# Designing a nanobody against a KOW domain-containing protein

The target is a KOW domain-containing protein from Chloroflexota.

Target sequence: MPDLQPGQNVTVNLIGLHIAEVEFGGSTTADGVIEAIDPETREITVRLNLSFSGQRFIIVSPARVSLV

Starting nanobody, numbered sequentially: QVQLVESGGGSVQAGGSLRLSCAASGRISSGNIMAWFRQAPGKERENVAVILLFSDLPYYAESVKGRFTISRDNAKNTVYLQMNSLKPEDTAVYYCAAKRRGSGFFFVPENYAYWGQGTQVTVSS

Backbone model:
């Protein structure tokens, strides 16, 4: 797998990820920029290019992230 | 288990400042994210600020940007919210929260596993 670093443009796979109040309708991905990577858990904070119901920041596992 | 205890709430006049503290007991430092939420009467609980514990990176709701600062001490067991230039609209119960591991938006209260009991902040004009 490629090394991920803050600042990279990525696509986030949203399949199977429930947002608290609303499941994404027709959208299965979202584009964003890596903000931070937790060195212990490898969880990735992504700043989404477009907000979803006012939510712009999401934490996901590396498996959900693809470099653009 | 983790317990969160808020302190520092109180009453101030508009333009004033308060500093809230959130003391964590247990193993919260191996968690990932701590946050402050607030709930005004008749409104939904909303995120105010988030801090990533591994990096101290802060994130803020737009309504508080430039006025509030989230931080923590080097021991990693206490998180602070410095609230400056307070407005009557900031009146609310403020809650400290900690997010469990797992994917999701960090401004969503349902993604947080641990909550304090809250501390009242009242800003009068």
């Amino acid at each position: 797998m490629p090394d991920l670093q803050p600042g990279q443009n990525v696509t986030v796979n949203l399949i199977g990820l429930h947002i608290a109040e609303v499941e994404f309708g027709g959208s299965t991905t979202a584009d964003g920029v890596i903000e931070a990577i937790d060195p212990e858990t490898r969880e990735i904070t992504v700043r989404l290019n477009l907000s979803f119901s006012g939510q712009r920041f999401i934490i996901v596992s590396p498996a959900r992230v693809s470099l653009v | 288990q983790v317990q969160l205890v808020e302190s520092g709430g109180g009453s101030v006049q508009a333009g004033g400042s308060l500093r809230l503290s959130c003391a964590a007991s247990g193993r919260i430092s191996s968690g990932n994210i701590m946050a402050w939420f607030r709930q005004a009467p008749g409104k939904e609980r909303e995120n105010v600020a988030v801090i990533l514990l591994f990096s101290d990176l802060p994130y803020y709701a737009e309504s508080v940007k430039g006025r509030f600062t989230i931080s923590r001490d080097n021991a990693k067991n206490t998180v602070y919210l410095q609230m400056n230039s307070l407005k009557p609209e900031d009146t609310a119960v403020y809650y400290c929260a900690a997010k469990r591991r797992g994917s999701g938006f960090f401004f969503v209260p349902e993604n947080y596993a641990y909550w304090g009991q809250g501390t009242q902040v009242t800003v009068s004009s």

All structures and binding effects described here are computed, and none has been measured.

## The flanks of CDR3 and the CDR2 loop

Problem 1. What does histidine in place of Arg101, in the binder's CDR3, do?

Solution. The mutation is predicted to be tolerated, with an essentially unchanged rank, and is not kept. Both side chains rest against the target's Thr41, so this contact does not seem to need arginine's length or charge.

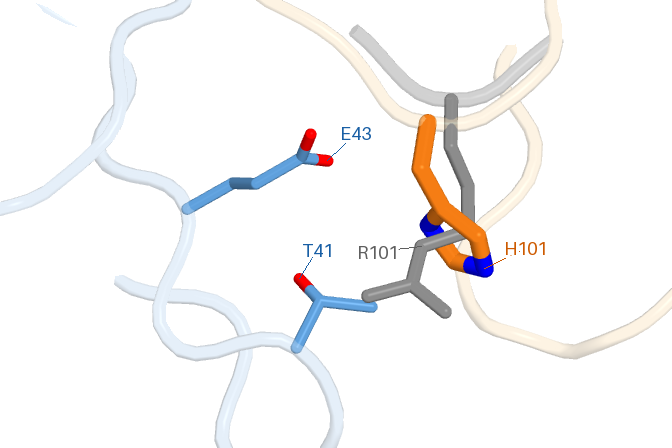
Histidine in place of Arg101 near target Thr41 and Glu43, with the old side chain gray, the new one orange and target residues blue. The close-ups each come from a single predicted structure, whose polar contacts are dashed; a bond that most other predictions lack is treated as absent in the text.

Problem 2. How does aspartate in place of the binder's Leu52, in CDR2, fare?

Solution. It ranks worse and is dropped. Leucine only grazes the target's Ala36 and Thr45, and with aspartate the binder cannot be placed reliably. A negative charge may be unwelcome near this acidic part of the target.

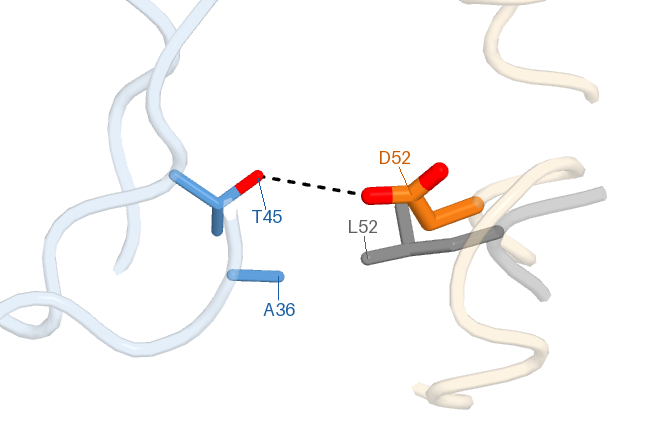
Aspartate in place of Leu52, with target Ala36 and Thr45.

Problem 3. What follows from glutamine in place of Glu110, in the binder's CDR3?

Solution. The rank is about the same, so the starting design stays. Glutamine removes a negative charge beside the target's Glu21 and just brushes its Ala20. However, the binder's Glu44 now approaches Glu21, perhaps trading one repulsion for another.

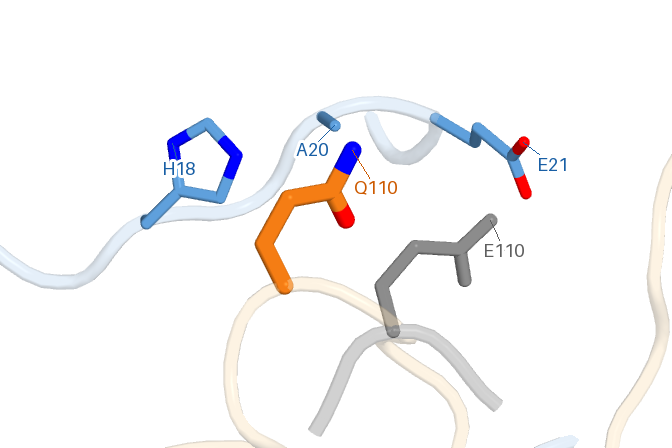
Glutamine in place of Glu110, with target His18, Ala20 and Glu21.

## The target's acidic strand and its surroundings

Problem 4. What happens in the binder's CDR2 with aspartate in place of Phe54 and asparagine in place of Tyr59?

Solution. The pair is expected to hurt and is discarded. Phe54 normally covers target residues Ala36 through Pro39, while Tyr59 lies against the target's Glu35 and Phe57. No dependable binding arrangement emerges for the variant. Small polar groups probably cannot replace those broad rings, though the two effects cannot be separated.

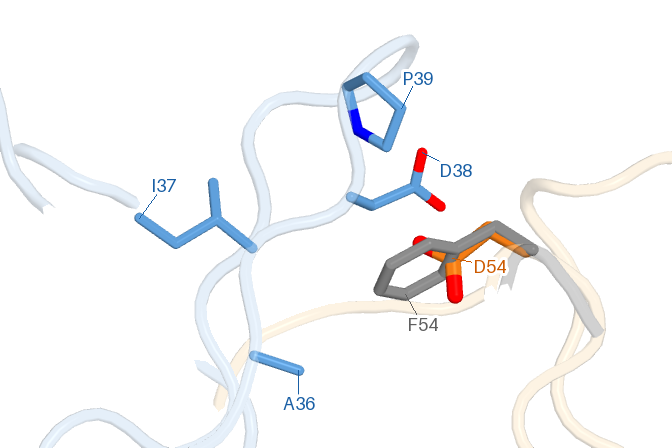
Aspartate in place of Phe54, overlaid on the earlier pose, with target Ala36, Ile37, Asp38 and Pro39.

Problem 5. What about tyrosine in place of the binder's Phe54?

Solution. This is predicted to strengthen binding and becomes the best design so far. The ring still covers the target's Ala36 through Pro39. Hydrogen bonds appear from binder Asn32 to target Asp38 and from binder Tyr59 to target Glu35, while binder Ser103 loses its contacts. The added hydroxyl shows no bond of its own, so the benefit may be indirect.

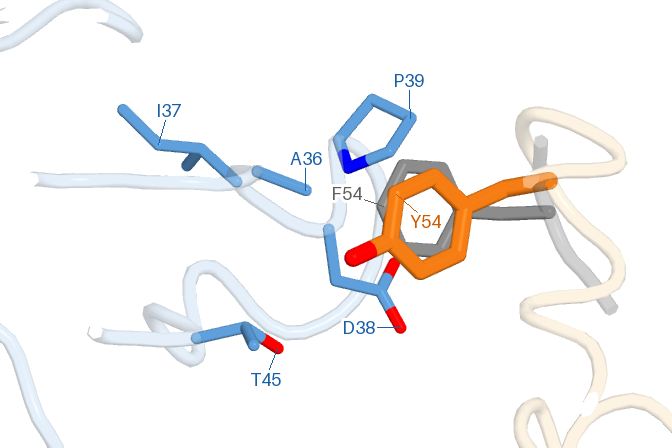
Tyrosine in place of Phe54, with target Ala36 through Pro39 and Thr45.

Problem 6. How does phenylalanine in place of Asn32, in the binder's CDR1, compare?

Solution. It is predicted to be highly damaging and is rejected. Asparagine touches and hydrogen-bonds to the target's Asp38, whereas the variant's placement is uncertain. Phenylalanine cannot make that bond and may be too bulky for this polar spot.

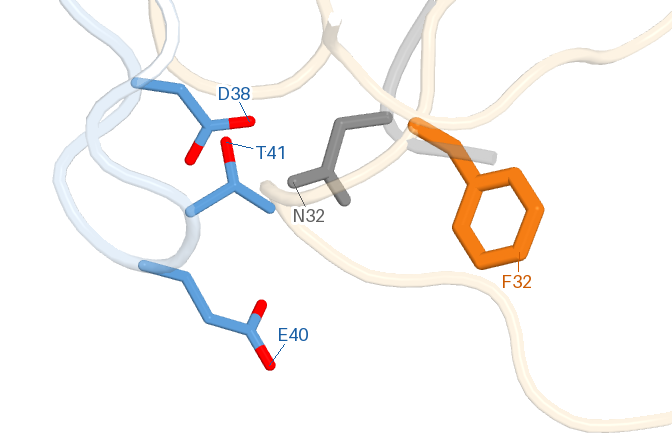
Phenylalanine in place of Asn32, overlaid on the earlier pose, with target Asp38, Glu40 and Thr41.

Problem 7. What is the effect of arginine in place of Leu57, in the binder's CDR2?

Solution. The design ranks far worse, so leucine stays. Leucine skims the target's Glu35 and Ala36, while arginine lies against Glu35, forms a salt bridge with it and hydrogen-bonds to its backbone. These seemingly favorable contacts do not explain the result.

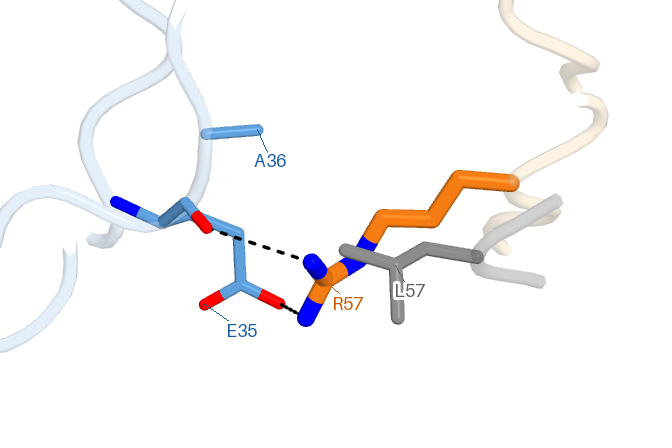
Arginine in place of Leu57, with target Glu35 and Ala36.

Problem 8. What does proline in place of the binder's Arg101 do?

Solution. Binding is predicted to weaken, and arginine remains. Proline gives up the target's Thr41 and scarcely reaches its Glu43. Binder Ser30 gains a hydrogen bond to target Glu40, but binder Asn32 loses its bond to target Asp38. Since histidine is tolerated here, proline's short reach or rigid backbone may be responsible.

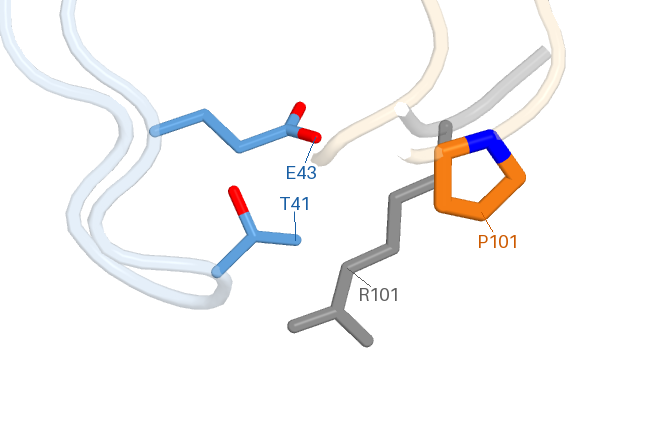
Proline in place of Arg101, with target Thr41 and Glu43.

Problem 9. How does the binder fare with glutamine in place of Leu52 and arginine in place of Leu57?

Solution. It ranks worse, and neither mutation is kept. Where the leucines make only light contact, glutamine hydrogen-bonds to the target's Thr45 and arginine again pairs with its Glu35. But the binder shifts, losing the hydrogen bonds from its Asn32 and Tyr59 and the contact between its Tyr54 and target Ala36. The new polar contacts may cost more than they add.

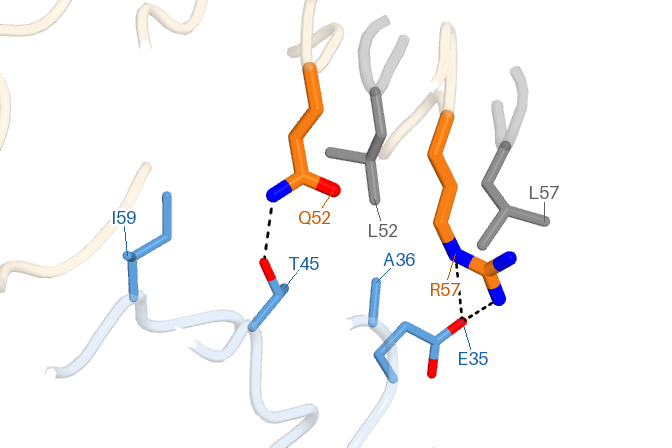
Glutamine in place of Leu52 and arginine in place of Leu57, with target Glu35, Ala36, Thr45 and Ile59.

Problem 10. What comes of isoleucine in place of Leu52 with tryptophan in place of Tyr54 in the binder?

Solution. The pair is expected to hurt badly and is dropped. Isoleucine meets the target's Thr45 more fully, and tryptophan covers the same stretch as tyrosine while adding a hydrogen bond to target Asp38. In the binder's CDR3, Phe106 and Val108 each lose a contact, though Ser103 and Phe107 gain some. The contacts do not account for so large a decline, and neither mutation can be singled out.

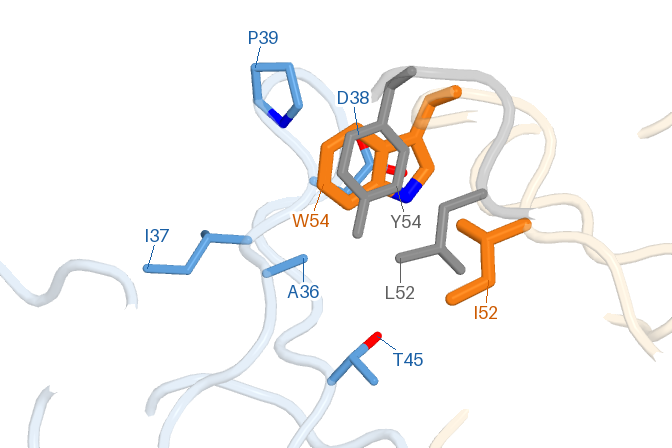
Isoleucine in place of Leu52 and tryptophan in place of Tyr54, with target Ala36 through Pro39 and Thr45.

Problem 11. What does valine in place of the binder's Tyr59 do?

Solution. Weaker binding is predicted, so tyrosine stays. Valine still touches the target's Phe57 but loses both the packing and the hydrogen bond with its Glu35, presumably because it is short and has no hydroxyl. The binder's Phe105 also loses part of its contact surface.

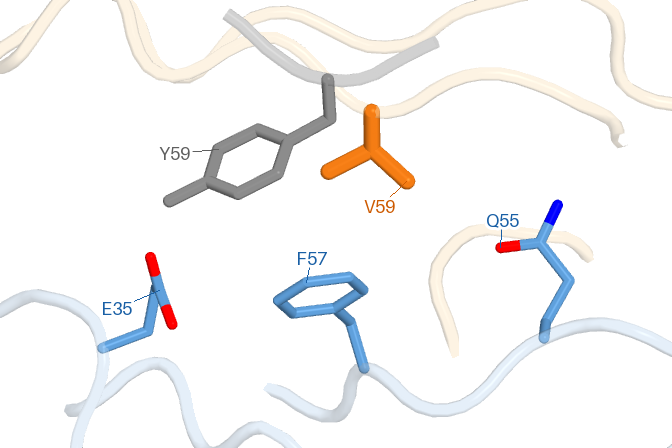
Valine in place of Tyr59, with target Glu35, Gln55 and Phe57.

## The middle of CDR3 and the CDR2 aromatics

Problem 12. In the binder's CDR3, what happens with valine in place of Gly104 and methionine in place of Phe106?

Solution. Together they are predicted to be advantageous, giving a new best design so far. Valine keeps glycine's backbone hydrogen bond with the target's Ile59 and adds contact with its Leu17 and Ile58. Methionine still lies against target Phe57 and Ile59, but lacks phenylalanine's Thr45 contact and backbone bond to Phe57. Extra hydrophobic burial is a plausible explanation, although neither mutation is tested alone.

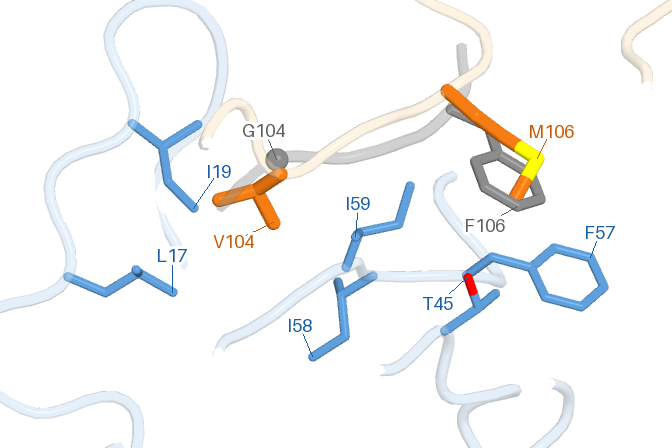
Valine in place of Gly104 and methionine in place of Phe106, with target Leu17, Ile19, Thr45, Phe57, Ile58 and Ile59.

Problem 13. On this updated binder, how does valine in place of Tyr59 fare?

Solution. It again ranks worse and is discarded. Valine retains the target's Phe57 and loses its Glu35, even as binder Tyr54 gains a hydrogen bond to target Thr45. The same loss in both backgrounds suggests that reaching Glu35 matters.

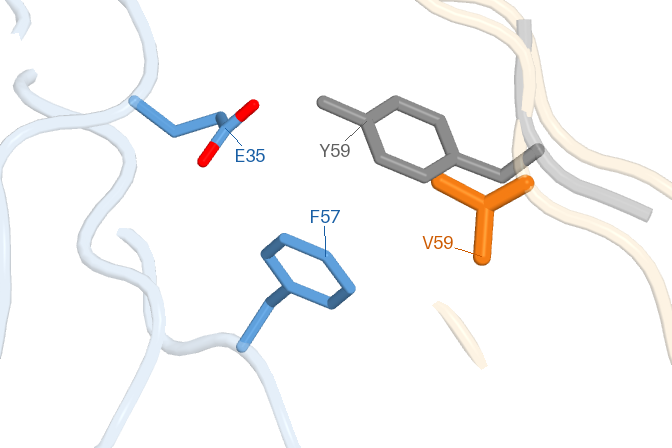
Valine in place of Tyr59, with target Glu35 and Phe57.

Problem 14. What follows from leucine in place of Tyr54 and methionine in place of Phe105 in the binder?

Solution. The combination is predicted to weaken binding greatly and is not kept. Tyr54 covers the target's Ala36 through Pro39, and Phe105 nestles among its Ile19, Val22, Gln55 and Ile58. Without them, no trustworthy placement is found. Flat rings may fill these sites better than aliphatic chains, but either mutation could be the cause.

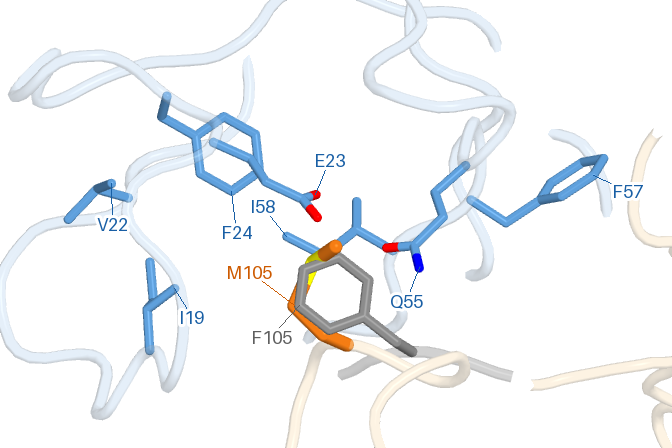
Methionine in place of Phe105, with target Ile19, Val22, Phe24, Gln55, Phe57 and Ile58.

Problem 15. What about asparagine in place of Phe107, in the binder's CDR3?

Solution. It is predicted to be tolerated, with no clear gain, so phenylalanine stays. Contact with the target's Phe57 gives way to a hydrogen bond with its Gln55. Meanwhile, binder Ser30 bonds to target Glu40 as binder Asn32 loses its contacts. Position 107 apparently accepts either chemistry.

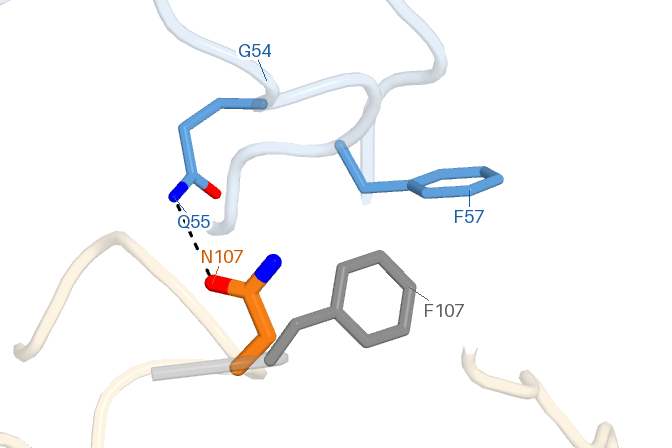
Asparagine in place of Phe107, with target Gly54, Gln55 and Phe57.

Problem 16. How does threonine in place of Ser103, in the binder's CDR3, compare?

Solution. It is expected to help and is carried forward. Serine hardly reaches the target's Ile59, whereas threonine settles against its Leu17 and Ile58, probably through the added methyl group. Binder Ile33 and Val104 gain contact with target Ile59, and binder Lys99 forms a salt bridge with target Glu43. The binder's Asn32 loses its hydrogen bonds, so they appear dispensable here.

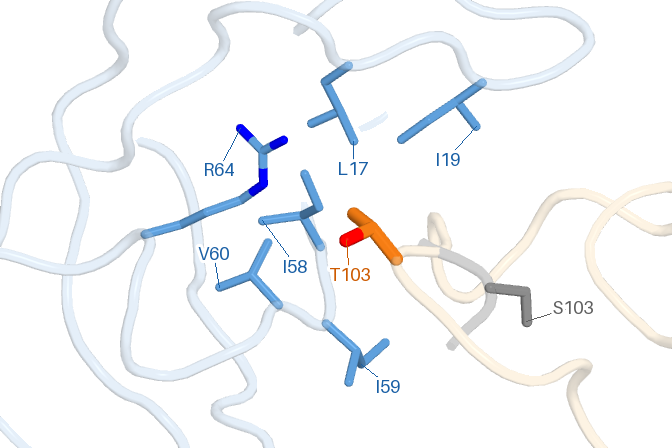
Threonine in place of Ser103, with target Leu17, Ile19, Ile58, Ile59, Val60 and Arg64.

## The whole interface

The best design overall comes from round 16 and carries Tyr54, Thr103, Val104 and Met106. It ranks far better than the start, and its interface is predicted with confidence.

Final sequence: QVQLVESGGGSVQAGGSLRLSCAASGRISSGNIMAWFRQAPGKERENVAVILLYSDLPYYAESVKGRFTISRDNAKNTVYLQMNSLKPEDTAVYYCAAKRRGTVFMFVPENYAYWGQGTQVTVSS

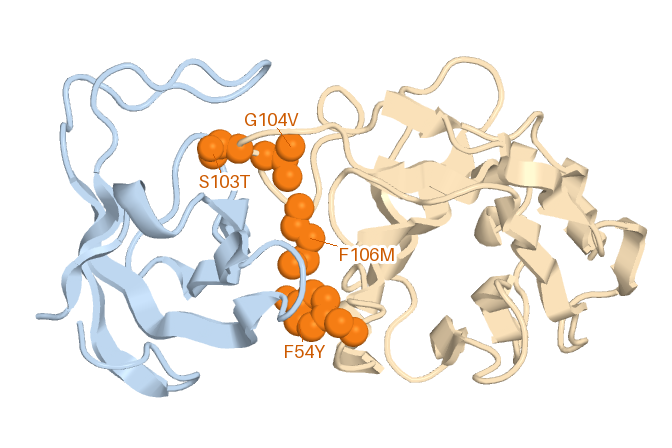
The final complex, with the target pale blue, the binder pale orange and the side chains that differ from the start as orange spheres.

The predictions favor a largely hydrophobic CDR3 lying along the target's Phe57 to Ile59 strand, with backbone hydrogen bonds from binder positions 104 and 106. Threonine suits binder position 103, and Val104 with Met106 is favored as a pair. The binder's Phe105 fills a broad pocket that includes target Ile19, Val22, Phe24, Leu48 and Ile58. In CDR2, tyrosine is preferred at 54, over the target's Ala36 through Pro39, and at 59, where it reaches the target's Glu35 and Phe57.

Binder Arg27 and Lys99 pair with target Glu40 and Glu43 in the final model, though neither is tested. Binder positions 101, 107 and 110 allow some variation. The predictions disfavor phenylalanine at 32, aspartate at 52, arginine at 57, valine at 59 and proline at 101, as well as every tested pair that replaces Leu52 or Tyr54, or strips the ring from position 54. On this target, an added salt bridge or hydrogen bond does not by itself predict stronger binding.